Interviewer: How does a nanobody grip a surface crowded with carboxylates, which are costly to pull out of water? That is the problem on this face of UPF0145 protein MJ1170 from Methanocaldococcus.

The target is: MILMITSTTDNLEGFKIVKYLGVVIGYGDDPDDALEDLIDVAEDMGANAVIGIRISNELTTEIISDENYAVPELTYYAYGTAVIVEKID

The starting nanobody, numbered sequentially rather than by an antibody scheme, is: EVQLVESGGGLVQTGGSLRLSCTASGSLEKIHKMGWYRQVPGTQYELVAGIRKSGYAYYEDSVKGRFTISRDNAKNTLYLQMNSLKPEDTGMYYCAGRFKGQFSYSWGQGTQVTVSS

The two are predicted to dock like this:
């Protein structure tokens, strides 16, 4: 099992970036949920690290059922760059 | 688009039990967080119980000890076992979840639970 490295910085001390896989975004009902989602998405891309992570939120509307009832709620999103890194020896 | 379909609702007397089922058209392992929501007539929607991908379950205070949420990933099904039902549990119950990398929740159409006195 690969342990996913996460950071808000663009580089990881002691590691070199060997491949850039792309931007990833995760969503959740709180920051931890958004980070967990981000990691899962990055893992599917084959990443072992996500760098440059930022977390934000926005007010959104959930439409529930055929009555079209709308509920405002806060949605969190986390984004970063999925990469493959190797330890520097 | 992933669809969620609830079943198992019905009419039951106070103290009775029901088991709700929610079947997903896609893999449940792609859902970080799933839950059961309800709307009691004249009230706002509320989370009844939720379960994370890890299996960690959490409950609204009024149902703790009476309701149990569980998931069966092999059957793509989320369950809500409802015991010791009370008239105040009457409402429309919805299954909902956020699939991996999706902005919005996916919601089912709901299943009616009616608890008579």
């Amino acid at each position: 099992m690969i342990l996913m490295i996460t950071s808000t910085t663009d580089n990881l001390e002691g590691f070199k970036i060997v491949k850039y896989l792309g931007v990833v975004i995760g969503y959740g009902d709180d920051p931890d949920d958004a980070l967990e989602d981000l990691i899962d998405v990055a893992e599917d891309m084959g990443a072992n690290a996500v760098i440059g992570i930022r977390i934000s939120n926005e007010l959104t509307t959930e439409i529930i059922s055929d009555e079209n009832y709308a509920v405002p709620e806060l949605t969190y999103y986390a984004y970063g760059t999925a990469v493959i890194v190797e330890k520097i020896d | 688009e992933v669809q969620l379909v609830e079943s198992g609702g019905g009419l039951v007397q106070t103290g009775g039990s029901l088991r709700l089922s929610c079947t997903a058209s896609g893999s449940l392992e792609k859902i970080h967080k799933m839950g059961w929501y309800r709307q009691v007539p004249g009230t706002q929607y509320e989370l009844v119980a939720g379960i994370r991908k890890s299996g960690y379950a959490y409950y609204e205070d009024s149902v703790k000890g009476r309701f149990t949420i569980s998931r069966d990933n092999a059957k793509n099904t989320l369950y809500l076992q409802m015991n010791s039902l009370k008239p105040e549990d009457t409402g429309m119950y919805y299954c909902a979840g956020r699939f991996k990398g999706q902005f919005s929740y996916s919601w089912g159409q709901g299943t009616q639970v009616t608890v008579s006195s």

Designer: The site spans an acidic helix, strands and loops, and the starting design finds no convincing placement there. All structures and outcomes here are computed, not measured.

Interviewer: What does F103K in the binder's CDR3 do?

Designer: Predicted affinity increases, making this the best design so far. A defined pose emerges, with Lys103 resting against the target's Tyr27 and forming a salt bridge to its Glu58. Lysine probably suits these strands because it offers both a hydrocarbon stem for the ring and a charged tip for the acid.

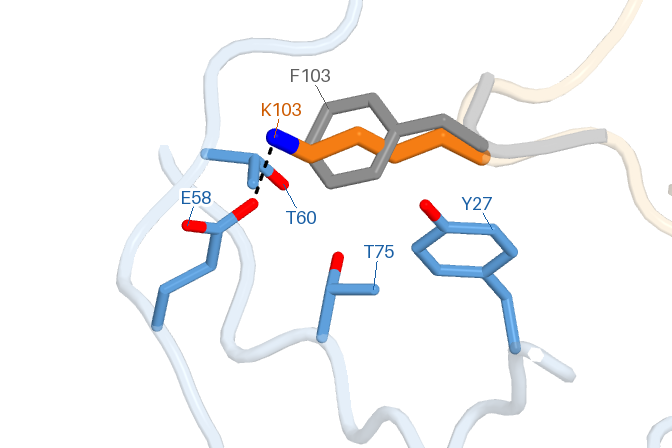
F103K near target Tyr27, Glu58 and Thr60, with the old side chain gray, the new one orange and target residues blue. Only one of the repeated predictions is pictured each time, with dashes for its possible hydrogen bonds; a bond that most other predictions lack is treated as absent in the text.

Interviewer: How about adding K33H in CDR1, with R98N and Y105R in CDR3?

Designer: Computed binding goes down. Binder Lys33 loses its salt bridges to target Asp29 and Asp33, and Asn98 gives up arginine's hold on Tyr27, Gly28 and Asp29. New salt bridges from Arg105 and hydrogen bonds from binder His32 apparently cannot compensate.

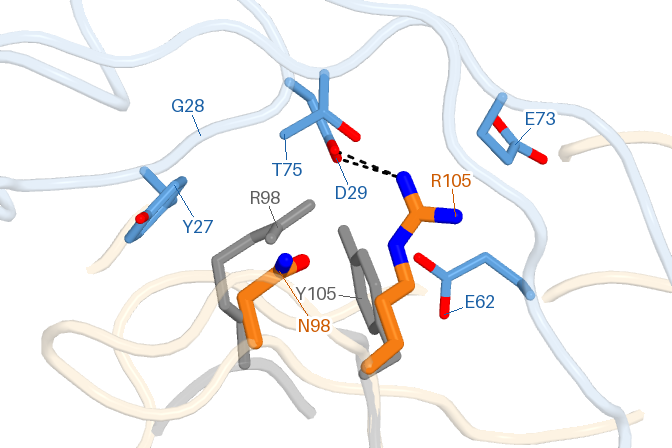
Y105R and R98N near target Tyr27, Asp29, Glu62 and Glu73.

Interviewer: And K53L in CDR2 with Y105F?

Designer: That mutant is expected to be a weaker binder. Leucine cannot replace the salt bridge from Lys53 to target Asp40, and phenylalanine lacks the hydroxyl that lets Tyr105 hydrogen-bond to target Asp29. Either loss could matter.

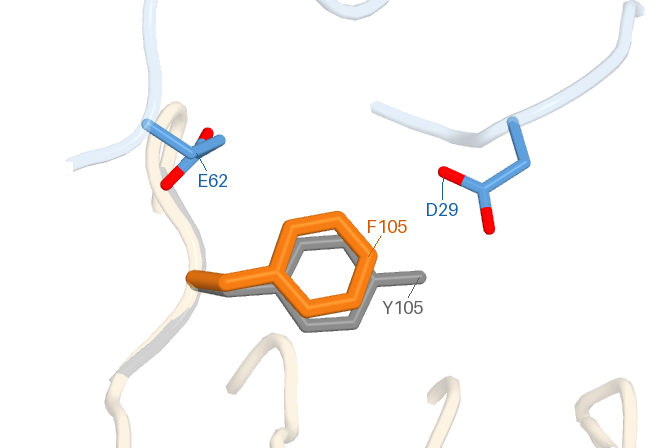
Y105F beside target Asp29 and Glu62.

Interviewer: What about K100H, G101R and Y105F, all in CDR3?

Designer: Predicted affinity falls sharply, and no reliable pose remains. In the best design so far, Lys100 lies along the target helix at Asp40 and Val41 and pairs with Asp44. Shorter, mostly neutral histidine may be unable to do that, though three swaps share the result.

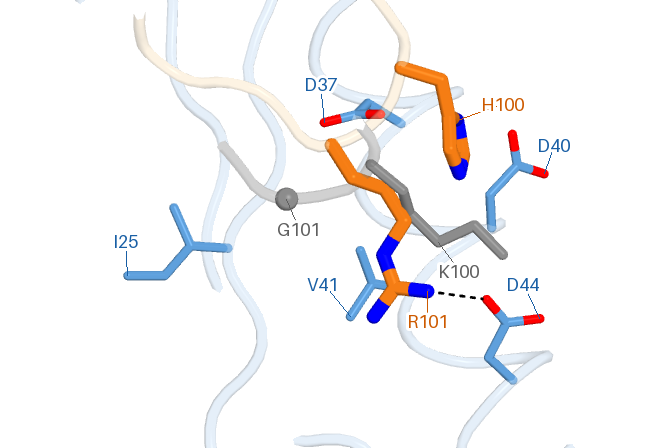
K100H and G101R near target Asp37, Asp40, Val41 and Asp44.

Interviewer: Suppose G101R comes with Y105S instead?

Designer: The pair is expected to hurt. Arg101 keeps glycine's backbone hydrogen bond to target Asp37 and adds a salt bridge to Asp44, but the pose shifts. Ser105 trades the target's Asp29 and Glu62 for Glu73, and binder His32 loses several helix contacts.

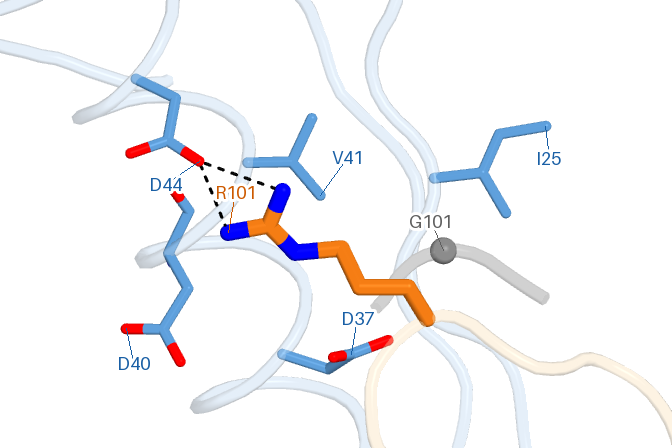
G101R near target Asp37, Asp40, Val41 and Asp44.

Interviewer: What happens with S104T and Y105H in CDR3?

Designer: Predicted affinity rises, and both swaps join F103K in the best design so far. Thr104 packs against target Glu62, which serine only grazes. His105 preserves tyrosine's hydrogen bonds to Asp29 and Glu62 and adds another to Glu62, while Lys103 gains contact with target Thr60. A compact polar ring plausibly fits well between the two acids.

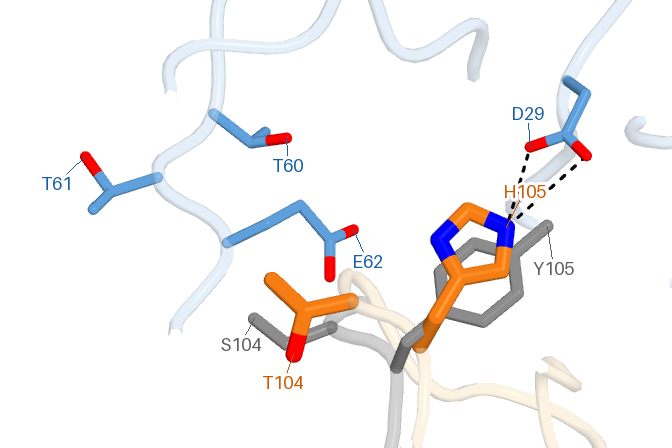
Y105H and S104T near target Asp29, Thr60, Thr61 and Glu62.

Interviewer: From there, what do H32E in CDR1, F99L and G101R do?

Designer: Computed binding goes down. Binder His32 hydrogen-bonds to target Asp37 and Asp40, whereas glutamate puts a negative charge beside both, so repulsion is a likely contributor. Position 99 has no lasting contact either way. Arg101 adds packing on target Val41, but Lys100 loses its packing on Asp44.

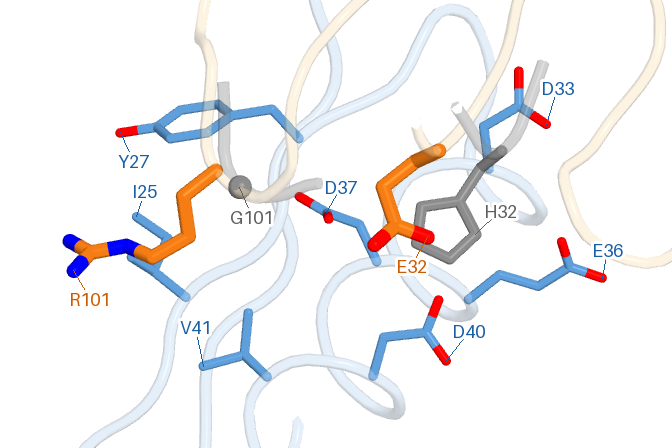
H32E and G101R near target Asp37, Asp40 and Val41.

Interviewer: And Y58R alone, in CDR2?

Designer: Predicted affinity is essentially unchanged, so the swap is not kept. Binder Tyr58 just brushes target Asp29, while arginine forms a salt bridge with Asp30. Perhaps the pairing only repays the cost of displacing water.

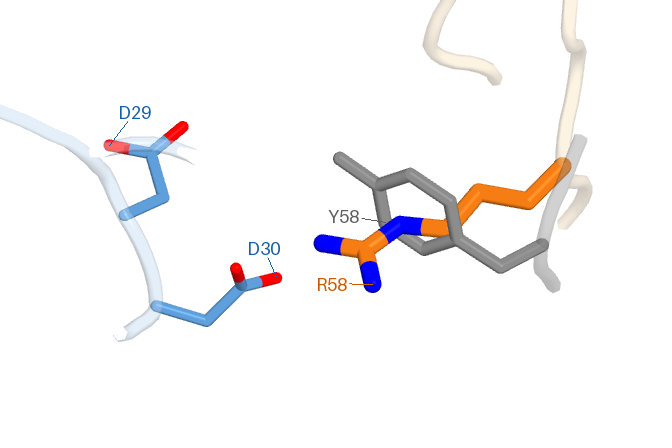
Y58R beside target Asp29 and Asp30.

Interviewer: How do H32R, K33Y and K100D fare?

Designer: This is expected to be a much weaker binder, with no dependable pose. Tyrosine removes the charge that binder Lys33 shares among target Asp29, Asp30 and Asp33. Asp100 would face target Asp44 with a like charge, and the His32 contacts are put at risk too.

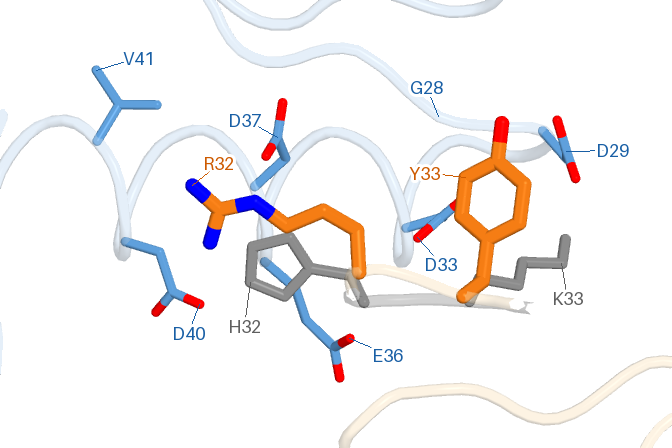
H32R and K33Y laid onto the earlier design's pose, near target Asp29, Asp33, Asp37 and Asp40.

Interviewer: What about R98F with F99L?

Designer: Predicted affinity decreases steeply. Phe98 touches target Gly28 and Asp29, but arginine's salt bridge to Asp29 and packing on Tyr27 disappear. Leu99 stays off the target, which points toward position 98, although an effect on loop shape remains possible.

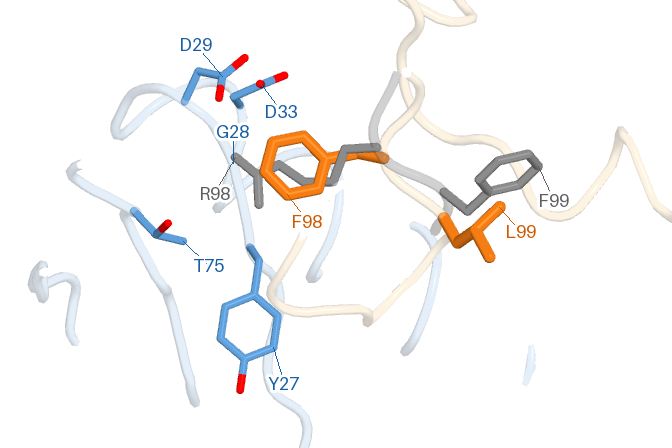
R98F and F99L near target Tyr27, Gly28 and Asp29.

Interviewer: And K33R, Q102F and H105R together?

Designer: Computed binding stays about level, and none is carried forward. Binder Arg33 reproduces lysine's three salt bridges, and position 102 only skims the target with either side chain. Arg105 pairs with target Asp29, Glu62 and Glu73, yet the mutant shows no net benefit.

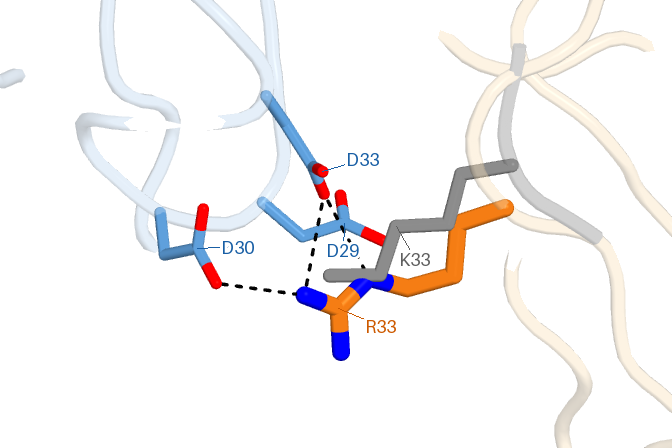
K33R beside target Asp29, Asp30 and Asp33.

Interviewer: What comes of R98K, K103P and H105K?

Designer: Together they are expected to hurt. Lys98 still packs on target Tyr27 and Gly28 but misses the Asp29 salt bridge, suggesting that arginine's reach or shape matters. Pro103 keeps Tyr27 but loses the target's Glu58 and Thr60. Lys105 pairs with three acids, seemingly without offsetting those losses.

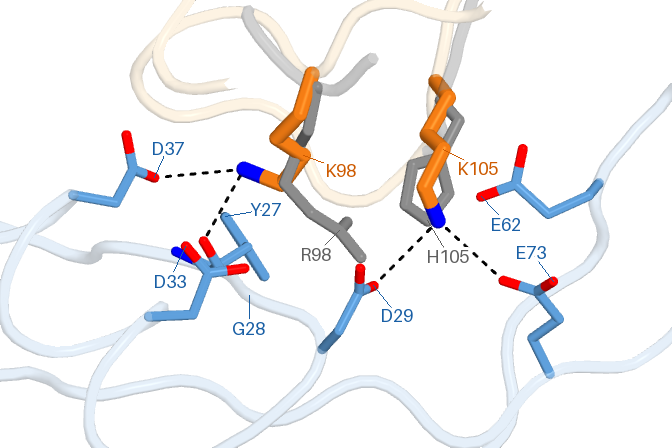
H105K and R98K near target Tyr27, Asp29, Glu62 and Glu73.

Interviewer: How about R98I with G101D?

Designer: Predicted affinity drops heavily, and the pose becomes uncertain. Isoleucine cannot form a salt bridge with target Asp29, and Asp101 would bring a carboxylate to where the binder's backbone meets target Asp37. Both are plausible causes.

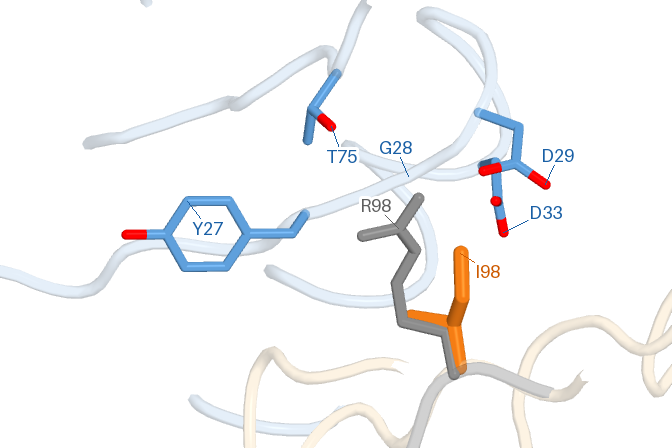
R98I laid onto the earlier design's pose, near target Tyr27, Gly28 and Asp29.

Interviewer: And K100R by itself?

Designer: It is expected to make little difference, so lysine stays. Arginine retains the packing along the target helix and the Asp44 salt bridge, adding another to Asp40. Either long, positive side chain seems to serve.

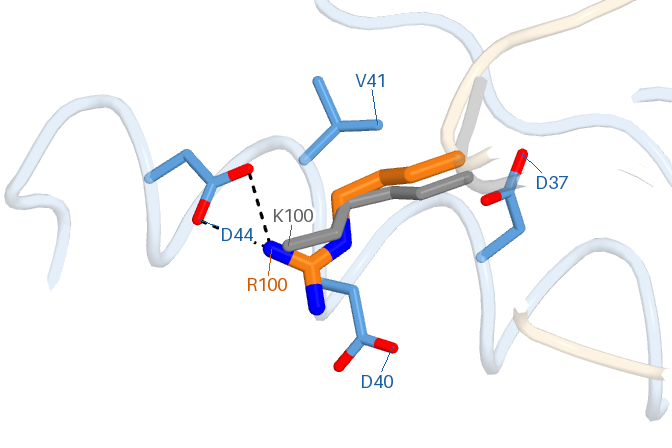
K100R beside target Asp40, Val41 and Asp44.

Interviewer: What do H32S, G101H and Q102M do?

Designer: Computed binding goes down a long way. Ser32 lets go of target Asp37 and Asp40, probably because it is too short. His101 keeps its backbone bond and packs on target Val41, but Lys100 loses packing on Val41 and Asp44, perhaps through crowding. Met102 hardly meets the target.

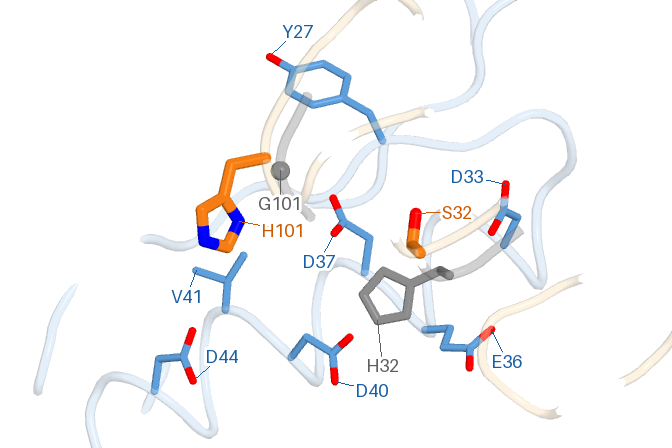
G101H and H32S near target Asp37, Asp40, Val41 and Asp44.

Interviewer: What about R52K and A57I in CDR2, with T104H?

Designer: The mutant is expected to be a stronger binder and becomes the best design so far. Lys52 keeps arginine's salt bridge to target Asp30 and adds one to Asp33, which binder Lys33 relinquishes. His104 still packs on target Glu62 and gains a hydrogen bond to the Thr61 backbone. Ile57 has no persistent contact, and no swap can be credited alone.

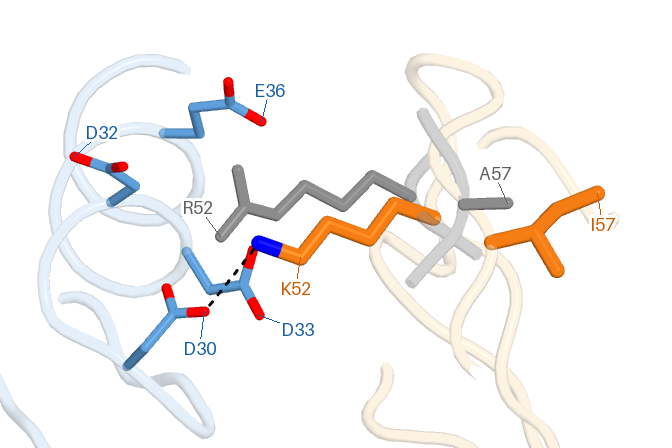
R52K and A57I near target Asp30 and Asp33.

Interviewer: And R98Q with G101T on that design?

Designer: Predicted affinity falls markedly. Gln98 touches only target Gly28, losing Tyr27 and Asp29. Thr101 retains the backbone bond to Asp37, but binder His32 loses its hydrogen bond to Asp40 and Lys52 its packing on Asp33, suggesting a wider loosening.

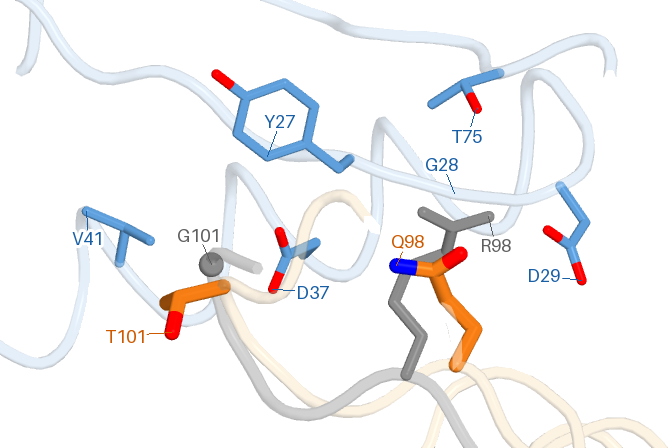
R98Q and G101T near target Tyr27, Gly28, Asp29 and Asp37.

Interviewer: Which design is best overall?

Designer: The one carrying R52K, A57I, F103K, S104H (by way of threonine) and Y105H. Its predicted binding is far better than the start's, with moderate confidence in the interface.

Its sequence is: EVQLVESGGGLVQTGGSLRLSCTASGSLEKIHKMGWYRQVPGTQYELVAGIKKSGYIYYEDSVKGRFTISRDNAKNTLYLQMNSLKPEDTGMYYCAGRFKGQKHHSWGQGTQVTVSS

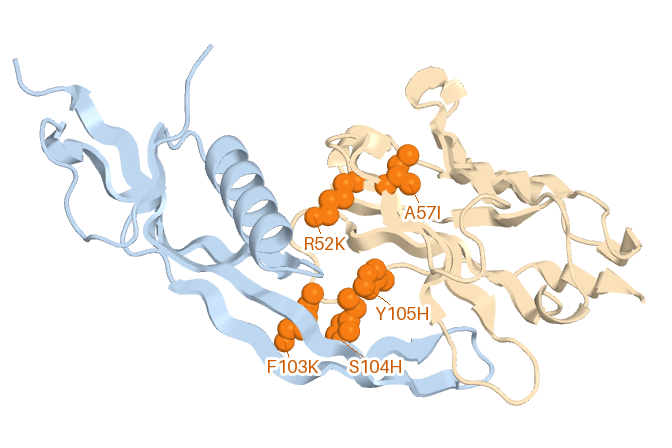
The final complex, with the target pale blue, the binder pale orange and side chains differing from the start as orange spheres.

Interviewer: So what does this target want from a binder?

Designer: The predictions favor well-placed positive side chains. Binder Lys33 and Arg98 meet target Asp29, Lys52 meets Asp30 and Asp33, Lys53 meets Asp40, lysine or arginine at 100 meets Asp44, and Lys103 meets Glu58. Arg98 and Lys103 also pack on the target's Tyr27.

Histidines at binder positions 32, 104 and 105 supply hydrogen bonds to the target's helix, strand backbone and acids around Glu62 and Asp29, respectively. Framework Tyr45, Tyr94 and Trp107 cover target Ile64.

The predictions argue against placing acids opposite the helix, stripping paired charges, or replacing Arg98 or Gly101. Every mutant altering those two fares worse, though always with other swaps present. Extra salt bridges alone, as at binder positions 58 and 100, bring no predicted gain.